# Binding guanylate kinase with a helical minibinder

The surface of guanylate kinase covered by this binder ran from an arginine-rich loop, across strands bearing valine, histidine and tyrosine, to a group of helices. Beside the strands, a glutamate and an aspartate formed an acidic patch, while the helices offered a mixture of charged, polar and small nonpolar side chains.

Target sequence: MSCLFVISAPSGAGKTSVIRTLLQTDINLTLSISYTTRPPRRDEKNGHDYFFVDHATFKDMQARGEFLESAEVHGNLYGTSRKWIEETMAAEQDVLLEIDCQGAQQIRTVYPQAASIFILPPSMEALKQRLEQRGQDENKVIERRLAAARSEISHVNRFDYVVVNHELETAARDVASIVQAERLKTIRQLVRQRSLIAEFS

The binder had 81 residues, arranged in three helices.

Starting sequence: SDELEDAMYDFVEEQALILSYLYKPHPDDKDAQRVKAMFEELFDFYDEAVERGMTKEDVDKFFERFDEFFEEHVKLQEKLQ

Folding the sequences together gives this model.
């Protein structure tokens, strides 16, 4: 029985780096890539950042019920593929979904068995330093990103797990421990180890 | 500058996705409809400013409007939790 993991974090907490590190070391964990109708920006690559599709394709998928959830932002559509997640899990792979705190709540409504993980920065000061180091933001943007982070962090109590990202490698190991612990739960092991357990009947 | 414009766009897009997910189970909520309208006006302002060449005054006005939107966005999140 495959696992679904949902990871959220405020911008600048290091979520992307933790996920990348985790995926490099766990061959049974696959990242769900969202679909969008907006064009790729800068260095974004199809099948990596998003699956970039036209409106007609997105609407066809939507009409077939192929999205677990979808949203519209300023004329562009965004969606998480139900079909892809279900096919991947049926192929005995575990799925990781990167999404904001509100989207995580919506996914948990559809998949109550999903394990939710929130990545915290070690302090607001550390978060500010990381945002400044990105080199893309000016002080005005950084202030607003910090305010948004406070808002997102206020929802941390709704998550199953919280990992503080003091150091990338340690945070990645903590998430990996959560992934492994979820795999070892009785409900999943009864399915995976059915033949072994039957030997003891 | 291009970096600032990109950062402003990315940030608005992030907040708009959060709002879209928050609003989805509450399509008839009037506060949600109002906050969505504030966001659409903010994005329209951004698009118009970029098209004509964004000035320092445009940036200041954008963040003024963003702060108004964000205050209402946070209230909406607290209401609908």
């Amino acid at each position: 029985m495959s696992c679904l993991f949902v990871i959220s974090a405020p911008s600048g907490a290091g979520k992307t780096s933790v996920i990348r590190t985790l995926l490099q070391t766990d061959i049974n964990l696959t990242l769900s890539i969202s679909y969008t109708t907006r064009p790729p920006r800068r260095d974004e690559k199809n099948g990596h950042d998003y699956f970039f599709v036209d409106h007609a394709t997105f609407k066809d998928m939507q009409a077939r019920g192929e999205f677990l959830e979808s949203a519209e932002v300023h004329g562009n559509l965004y969606g998480t593929s139900r079909k892809w997640i279900e096919e991947t899990m049926a192929a005995e792979q575990d799925v990781l979904l990167e999404i904001d705190c509100q989207g995580a709540q919506q996914i948990r409504t559809v998949y109550p068995q999903a394990a939710s993980i929130f990545i915290l920065p070690p302090s607001m000061e550390a978060l500010k330093q990381r945002l400044e180091q990105r080199g893309q933001d000016e002080n005005k943007v950084i202030e607003r990103r910090l305010a948004a982070a406070r808002s997102e962090i206020s929802h941390v109590n709704r998550f199953d797990y919280v990992v503080v990202n003091h150091e990338l490698e340690t945070a990645a190991r903590d998430v990996a421990s959560i992934v492994q612990a979820e795999r070892l739960k009785t409900i999943r092991q009864l399915v995976r180890q059915r033949s072994l357990i039957a030997e003891f009947s | 500058s291009d970096e600032l414009e990109d950062a402003m766009y990315d940030f608005v897009e992030e907040q708009a996705l959060i709002l879209s997910y928050l609003y989805k189970p509450h399509p008839d909520d009037k506060d949600a409809q109002r906050v969505k309208a504030m966001f659409e006006e903010l994005f329209d302002f951004y698009d118009e400013a970029v098209e004509r060449g964004m000035t320092k005054e445009d940036v200041d006005k954008f963040f003024e409007r963003f702060d108004e939107f964000f205050e209402e966005h946070v209230k909406l999140q607290e209401k609908l939790q």

All structures were computed, as was every judgment of whether a mutation strengthened, weakened or preserved binding; nothing was measured. Each trial mutated the incumbent, the best design up to that point, and was compared with it.

## Helix 1 at the strands and the acidic patch

Trial 1 made p.Leu22Val, shortening a binder leucine that rested against target Gln102. The mutation was predicted to be unfavorable for binding and was dropped. The variant could not be placed on the target with confidence, so its contacts were unknown. Valine may have lacked the reach of leucine, or suited the helix less well.

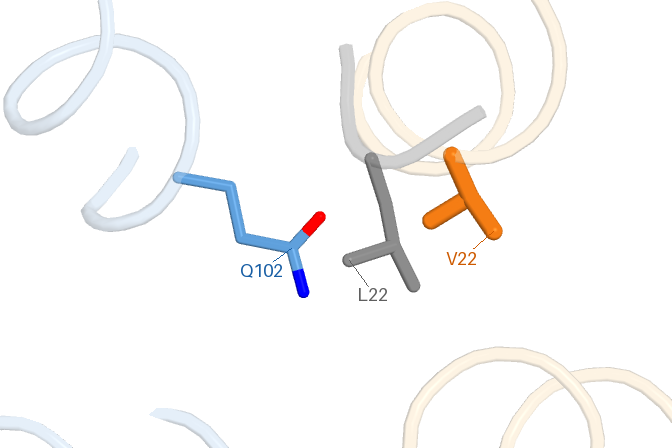
The p.Leu22Val site beside target Gln102, with the old side chain gray, the new one orange and the target residue blue. Only one of the repeated predictions is pictured each time, with dashes for its possible hydrogen bonds; the text follows the consensus of the predictions, so the two can differ.

Trial 2 introduced p.Tyr21Arg. The tyrosine had hydrogen-bonded to target Glu69 and lain against that residue, Ile99, Asp100, Gln102, Gly103 and Gln106. In silico, affinity improved greatly, and the variant became the incumbent. Arg21 formed salt bridges with target Glu69 and Asp100, kept contact with Ile99 and Gln102, and made a backbone hydrogen bond to Gln106. Pairing a long, positive side chain with the acidic patch probably outweighed the loss of contact between binder Ile18 and target Gln102.

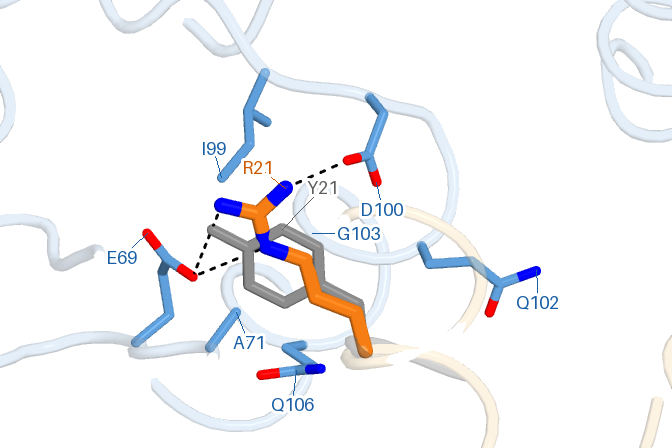
The p.Tyr21Arg site among target Glu69, Ile99, Asp100, Gln102 and Gln106.

Trial 3 tested p.Leu17Ile, where the leucine touched target Val73 and Tyr78. The binder's modelled hold was weaker, so leucine stayed. Isoleucine met the same partners, and binder Ser20 gained contact with target Ala71, so the contacts did not explain the decline. Branching close to the backbone may have made for a poorer fit.

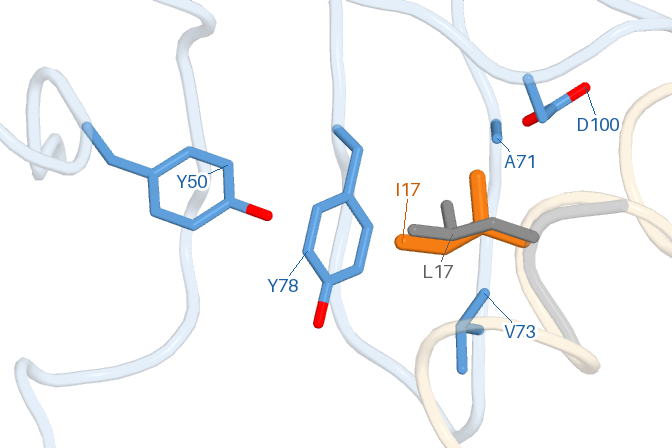
The p.Leu17Ile site with target Ala71, Val73 and Tyr78.

Trial 4, p.Arg21Asn, replaced the arginine that bridged target Glu69 and Asp100. It was computed to be strongly unfavorable for binding and was discarded. Asparagine hydrogen-bonded to Asp100 and touched Gln102 and Gly103, but the salt bridges vanished, as did a hydrogen bond from binder Ser20 to the backbone of target Glu72. A short, neutral amide apparently could not supply the reach and charge of arginine.

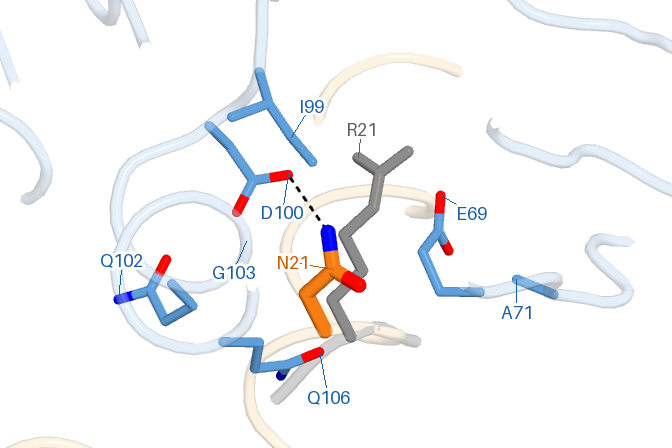
The p.Arg21Asn site with target Glu69, Asp100, Gln102 and Gly103.

## Helix 1 toward the amino terminus

Trial 5 made p.Phe11Leu, at a ring that lay against target Arg144, Arg145 and Ala148. Predicted affinity rose above the incumbent's, and the mutation was carried forward. Leucine kept the arginine contacts and gave up Ala148, while binder Asp6 gained a backbone hydrogen bond to target Arg41. The smaller hydrophobic group may have let the helix settle more comfortably.

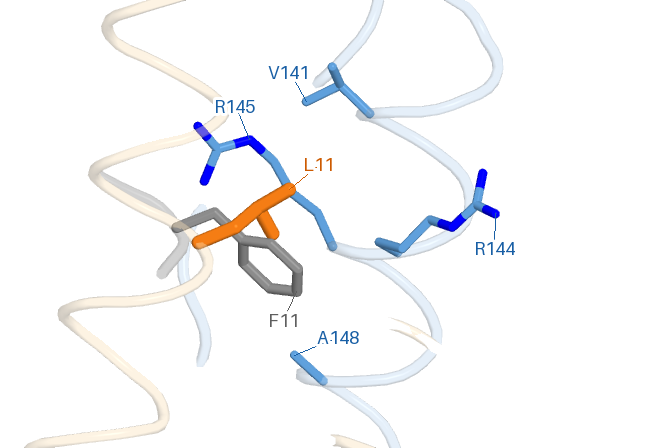
The p.Phe11Leu site with target Val141, Arg144, Arg145 and Ala148.

Trial 6, p.Val12Leu, enlarged a binder residue with no lasting target contact. The computed hold was essentially unchanged, and valine remained. Leucine found no steady partner either. Elsewhere, gains and losses perhaps cancelled: binder Asp10 acquired a salt bridge to target Arg145, for example, while binder Glu40 lost contacts with target His74.

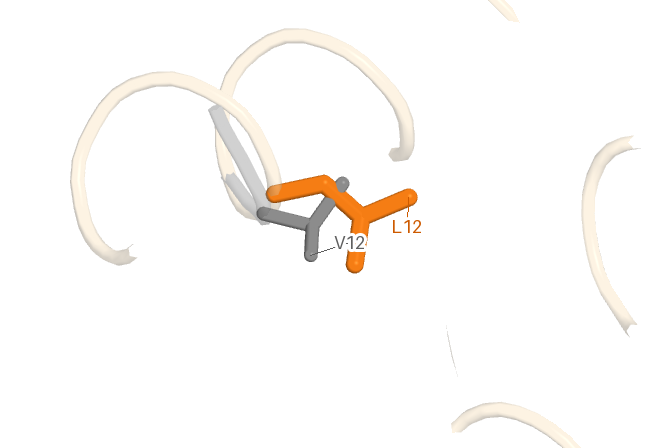
The p.Val12Leu site, with no target residue near enough to draw.

Trial 7 introduced p.Asp2Glu, where the aspartate had no regular partner on the target. The mutation was predicted to be neutral for binding and was not kept. Glutamate likewise stayed out of steady contact, and a swap that preserved charge presumably altered little there.

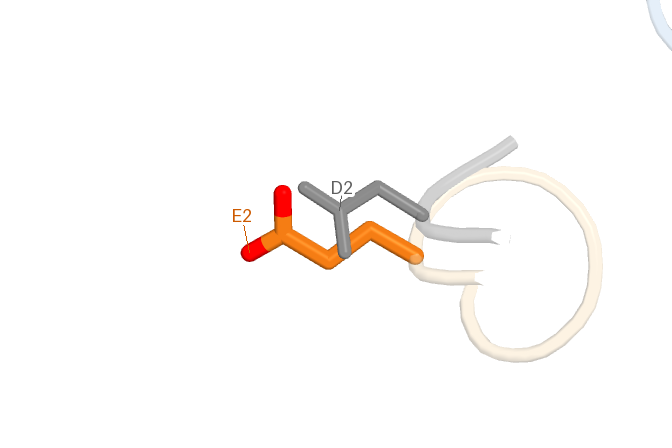
The p.Asp2Glu site, with no target residue close enough to show.

## The edges of the interface

Trial 8 tested p.Gln77Ser in helix 3, where the glutamine hydrogen-bonded to target His155. In silico, affinity was on par with the incumbent, which stood. Serine only grazed target Gln102 and His155, suggesting that the hydrogen bond had contributed little. Exposed polar groups can often bond to water about as well as to each other.

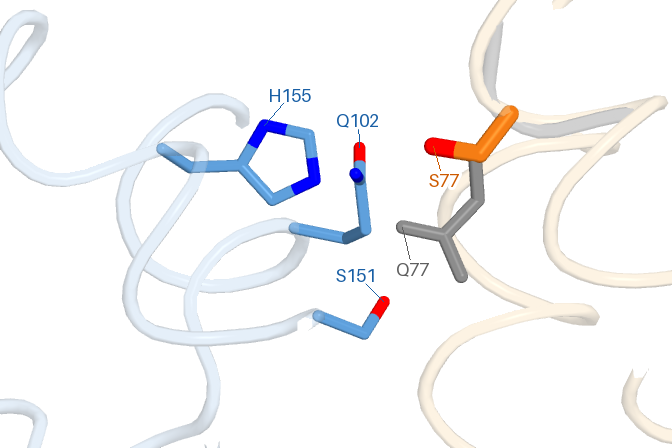
The p.Gln77Ser site with target Gln102, Ser151 and His155.

Trial 9, p.Asp6Ser, removed a carboxylate that formed salt bridges with target Arg41 and Arg42. The predicted hold stayed about the same, and aspartate was retained. Serine hydrogen-bonded to the same arginines, which may have compensated for the missing charge.

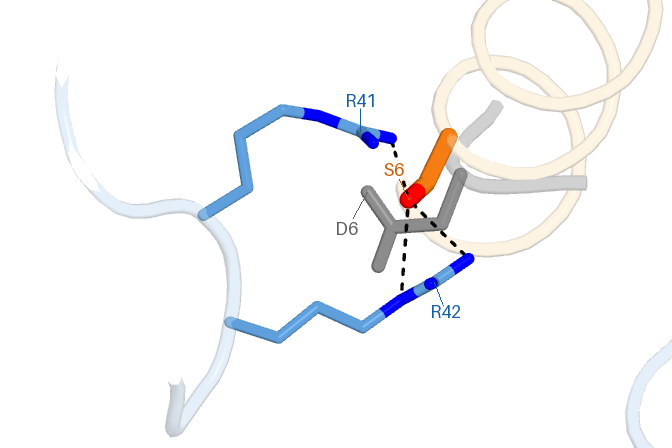
The p.Asp6Ser site beside target Arg41 and Arg42.

## The middle of helix 1

Trial 10 made p.Gln15Trp, at a glutamine that only brushed target Ala148. The mutation was predicted to be highly unfavorable for binding and was rejected. Tryptophan settled against Ala148, but binder Leu11 lost contact with target Arg145, and binder Asp6 and Ser20 lost backbone-mediated hydrogen bonds to target Arg41 and Glu72, respectively. Losses spread so widely suggested that the bulky ring had displaced the helix.

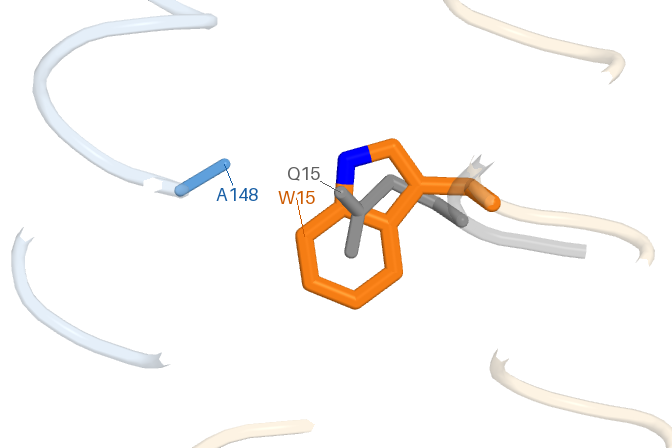
The p.Gln15Trp site beside target Ala148.

Trial 11, p.Ala16Gly, removed a methyl group that touched target Val73. Computed affinity improved, and this variant became the incumbent. Glycine hardly met the target, but binder Asp10 gained a salt bridge to target Arg145, and binder Ser20 and Phe39 gained contacts with target Ala71 and Val73. Binder Glu40 lost some of its contacts with target His74. Although glycine usually destabilizes helices, the freed space may have allowed a closer overall fit.

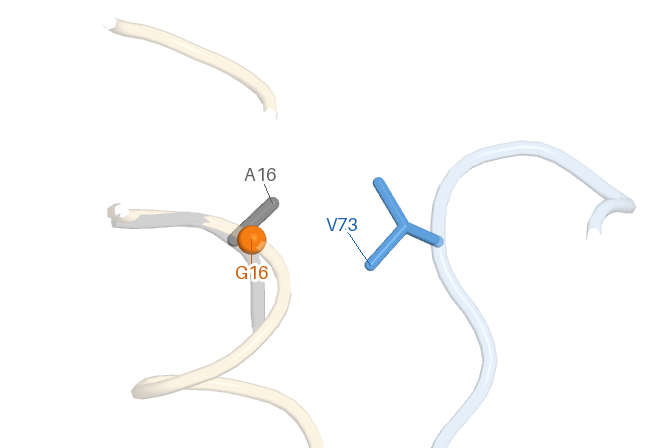
The p.Ala16Gly site beside target Val73.

## Helix 3 along the target's helices

Trial 12 applied p.Gln77Ser to the new incumbent, whose glutamine still hydrogen-bonded to target His155. The modelled hold was about as strong as before, and glutamine stayed. Serine again made only glancing contact with target Gln102 and His155, supporting the inference that this bond was dispensable.

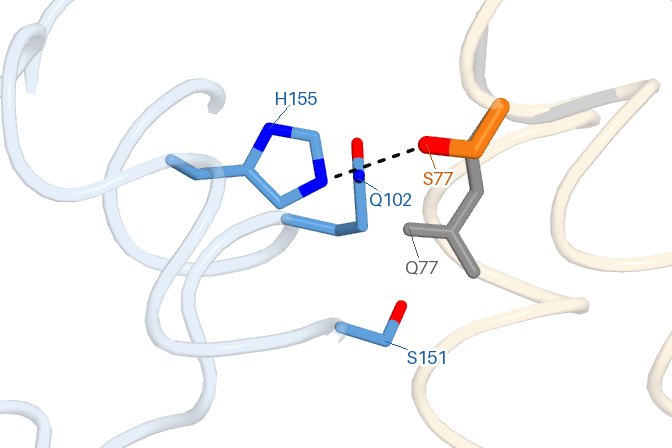
The p.Gln77Ser site near target Gln102, Ser151 and His155.

Trial 13 introduced p.Phe63Leu, where the ring lay across target Lys140, Val141 and Arg144. The mutation was computed to be neutral for binding and was not adopted. Leucine kept Lys140 and Arg144 but lost Val141. Binder Ile18 gained contact with target Glu152, while binder Ala7 and Asp10 lost their links to target Val141 and Arg145. Contact with the long lysine and arginine side chains seemed sufficient here.

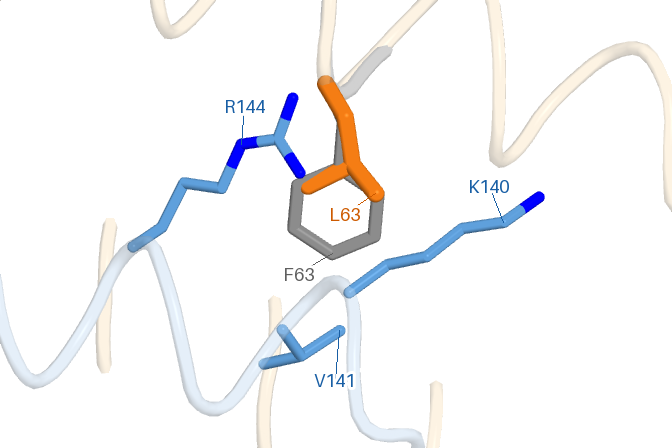
The p.Phe63Leu site with target Lys140, Val141 and Arg144.

Trial 14, p.Phe63Val, put a still smaller residue in place of the ring touching target Lys140, Val141 and Arg144. Predicted affinity roughly matched the incumbent's, so phenylalanine remained. Valine also reached Lys140 and Arg144. Contacts along helix 1 shifted, with binder Leu4 and Met8 meeting target Val141 in place of Ala7, which suggested that this region could adjust to different hydrophobic sizes.

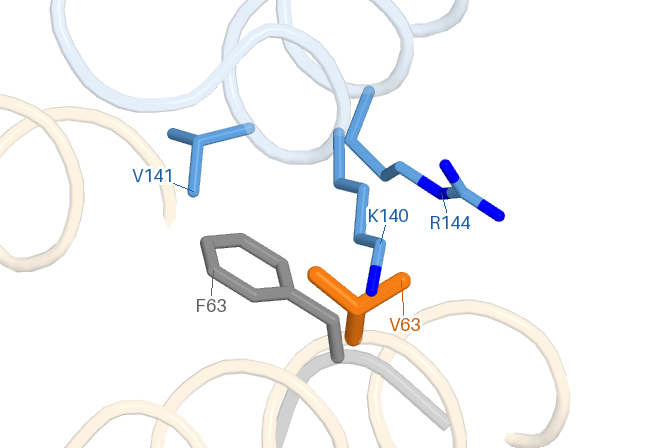
The p.Phe63Val site with target Lys140, Val141 and Arg144.

## Polar contacts across the interface

Trial 15 made p.Asp47Gln in helix 2, where the aspartate hydrogen-bonded to target His74. The expected hold was effectively unchanged, and the incumbent stood. Glutamine preserved the bond, and binder Asp44 also bonded to that histidine. Negative charge at position 47 thus appeared unnecessary.

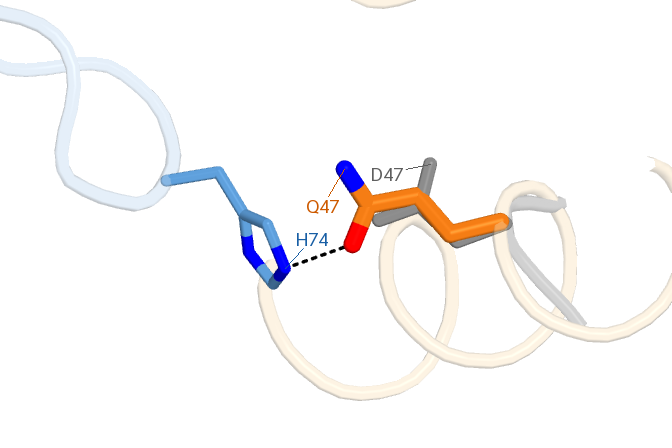
The p.Asp47Gln site beside target His74.

Trial 16, p.Asp60Glu, lengthened an acidic side chain that formed a salt bridge with target Lys140. The mutation was predicted to be neutral for binding and was set aside. Glutamate scarcely met the lysine, while binder Asp44 and Gln77 gained hydrogen bonds to target His74 and Ser151. The bridge may have mattered little, or these bonds may have offset its loss.

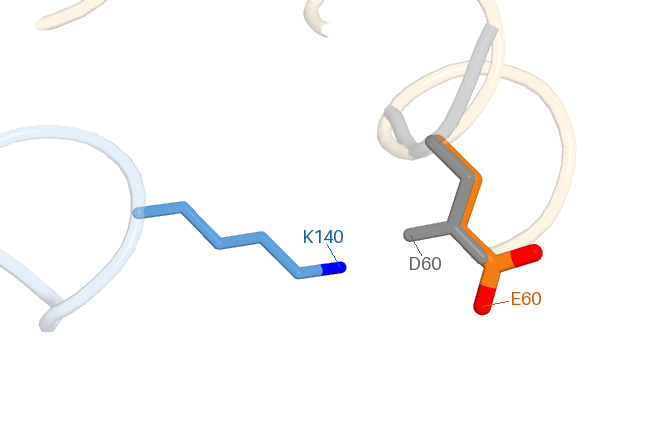
The p.Asp60Glu site beside target Lys140.

Trial 17, p.Asp47Lys, reversed the charge of a binder residue hydrogen-bonded to target His74. In silico, affinity was level with the incumbent's, and aspartate was kept. Lysine made only faint contact with the histidine, but binder Asp44 again bonded to it, perhaps standing in for position 47.

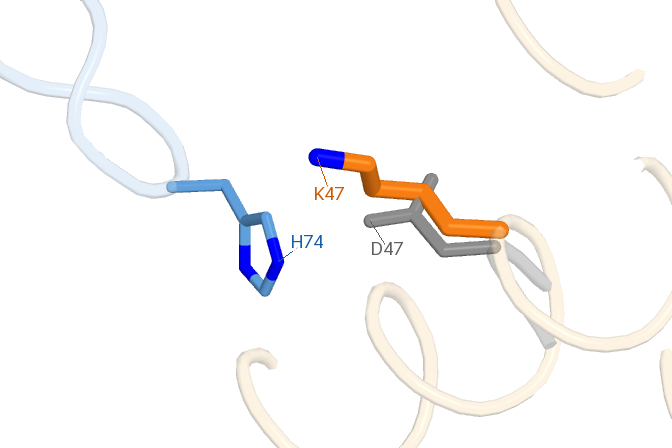
The p.Asp47Lys site beside target His74.

Trial 18 tested p.Arg21Thr. The arginine paired with target Glu69 and Asp100 and touched Ala71, Ile99, Gln102 and Gln106. The predicted hold was weaker, so arginine stayed. Threonine retained only Gln102 and Gln106, and binder Leu22 lost its contact with target Gln102. As with asparagine, the likely cause was a side chain too short, and lacking the charge, to bridge the acidic patch.

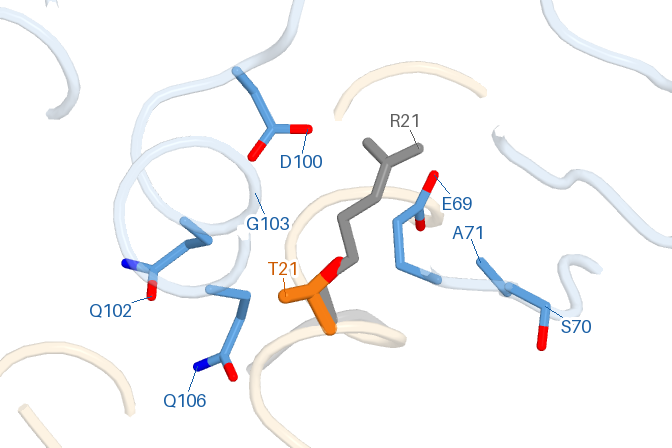
The p.Arg21Thr site with target Glu69, Asp100, Gln102 and Gln106.

## The interface as a whole

The best design combined p.Tyr21Arg, p.Phe11Leu and p.Ala16Gly. Its predicted binding was far better than that of the starting design, and its interface was modelled with confidence.

Final sequence: SDELEDAMYDLVEEQGLILSRLYKPHPDDKDAQRVKAMFEELFDFYDEAVERGMTKEDVDKFFERFDEFFEEHVKLQEKLQ

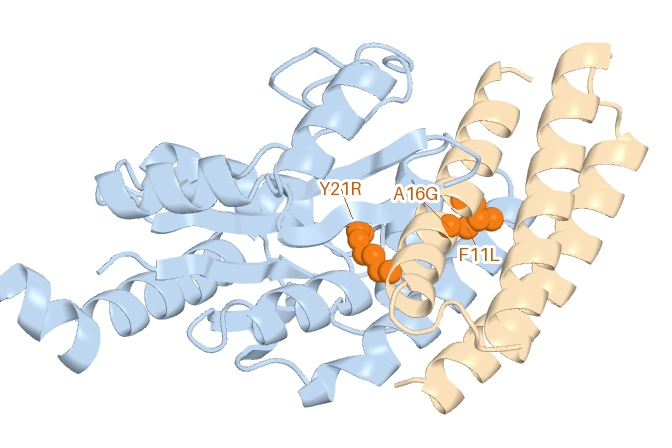
The final complex, with the target pale blue, the binder pale orange and the side chains that differ from the start as orange spheres.

Above all, the predictions favored a long, positive side chain at binder position 21, facing target Glu69 and Asp100: arginine outranked tyrosine, asparagine and threonine. Along the same helix they preferred leucine at 11 against target Arg144, glycine at 16 beside Val73, leucine at 17 against Val73 and Tyr78, and leucine at 22 against Gln102. Binder Asp10, Glu13 and Asp67 paired with target arginines, and binder Phe39, Phe43, Phe66 and Phe70 added packing, although no trial tested these positions.

The predictions tolerated smaller hydrophobic residues at binder position 63 and the polar alternatives tried at 6, 47, 60 and 77, without favoring them. They argued against short, neutral residues at 21, the β-branched replacements tried at 17 and 22, and the bulk of tryptophan at 15, where a new local contact came with losses along the helix.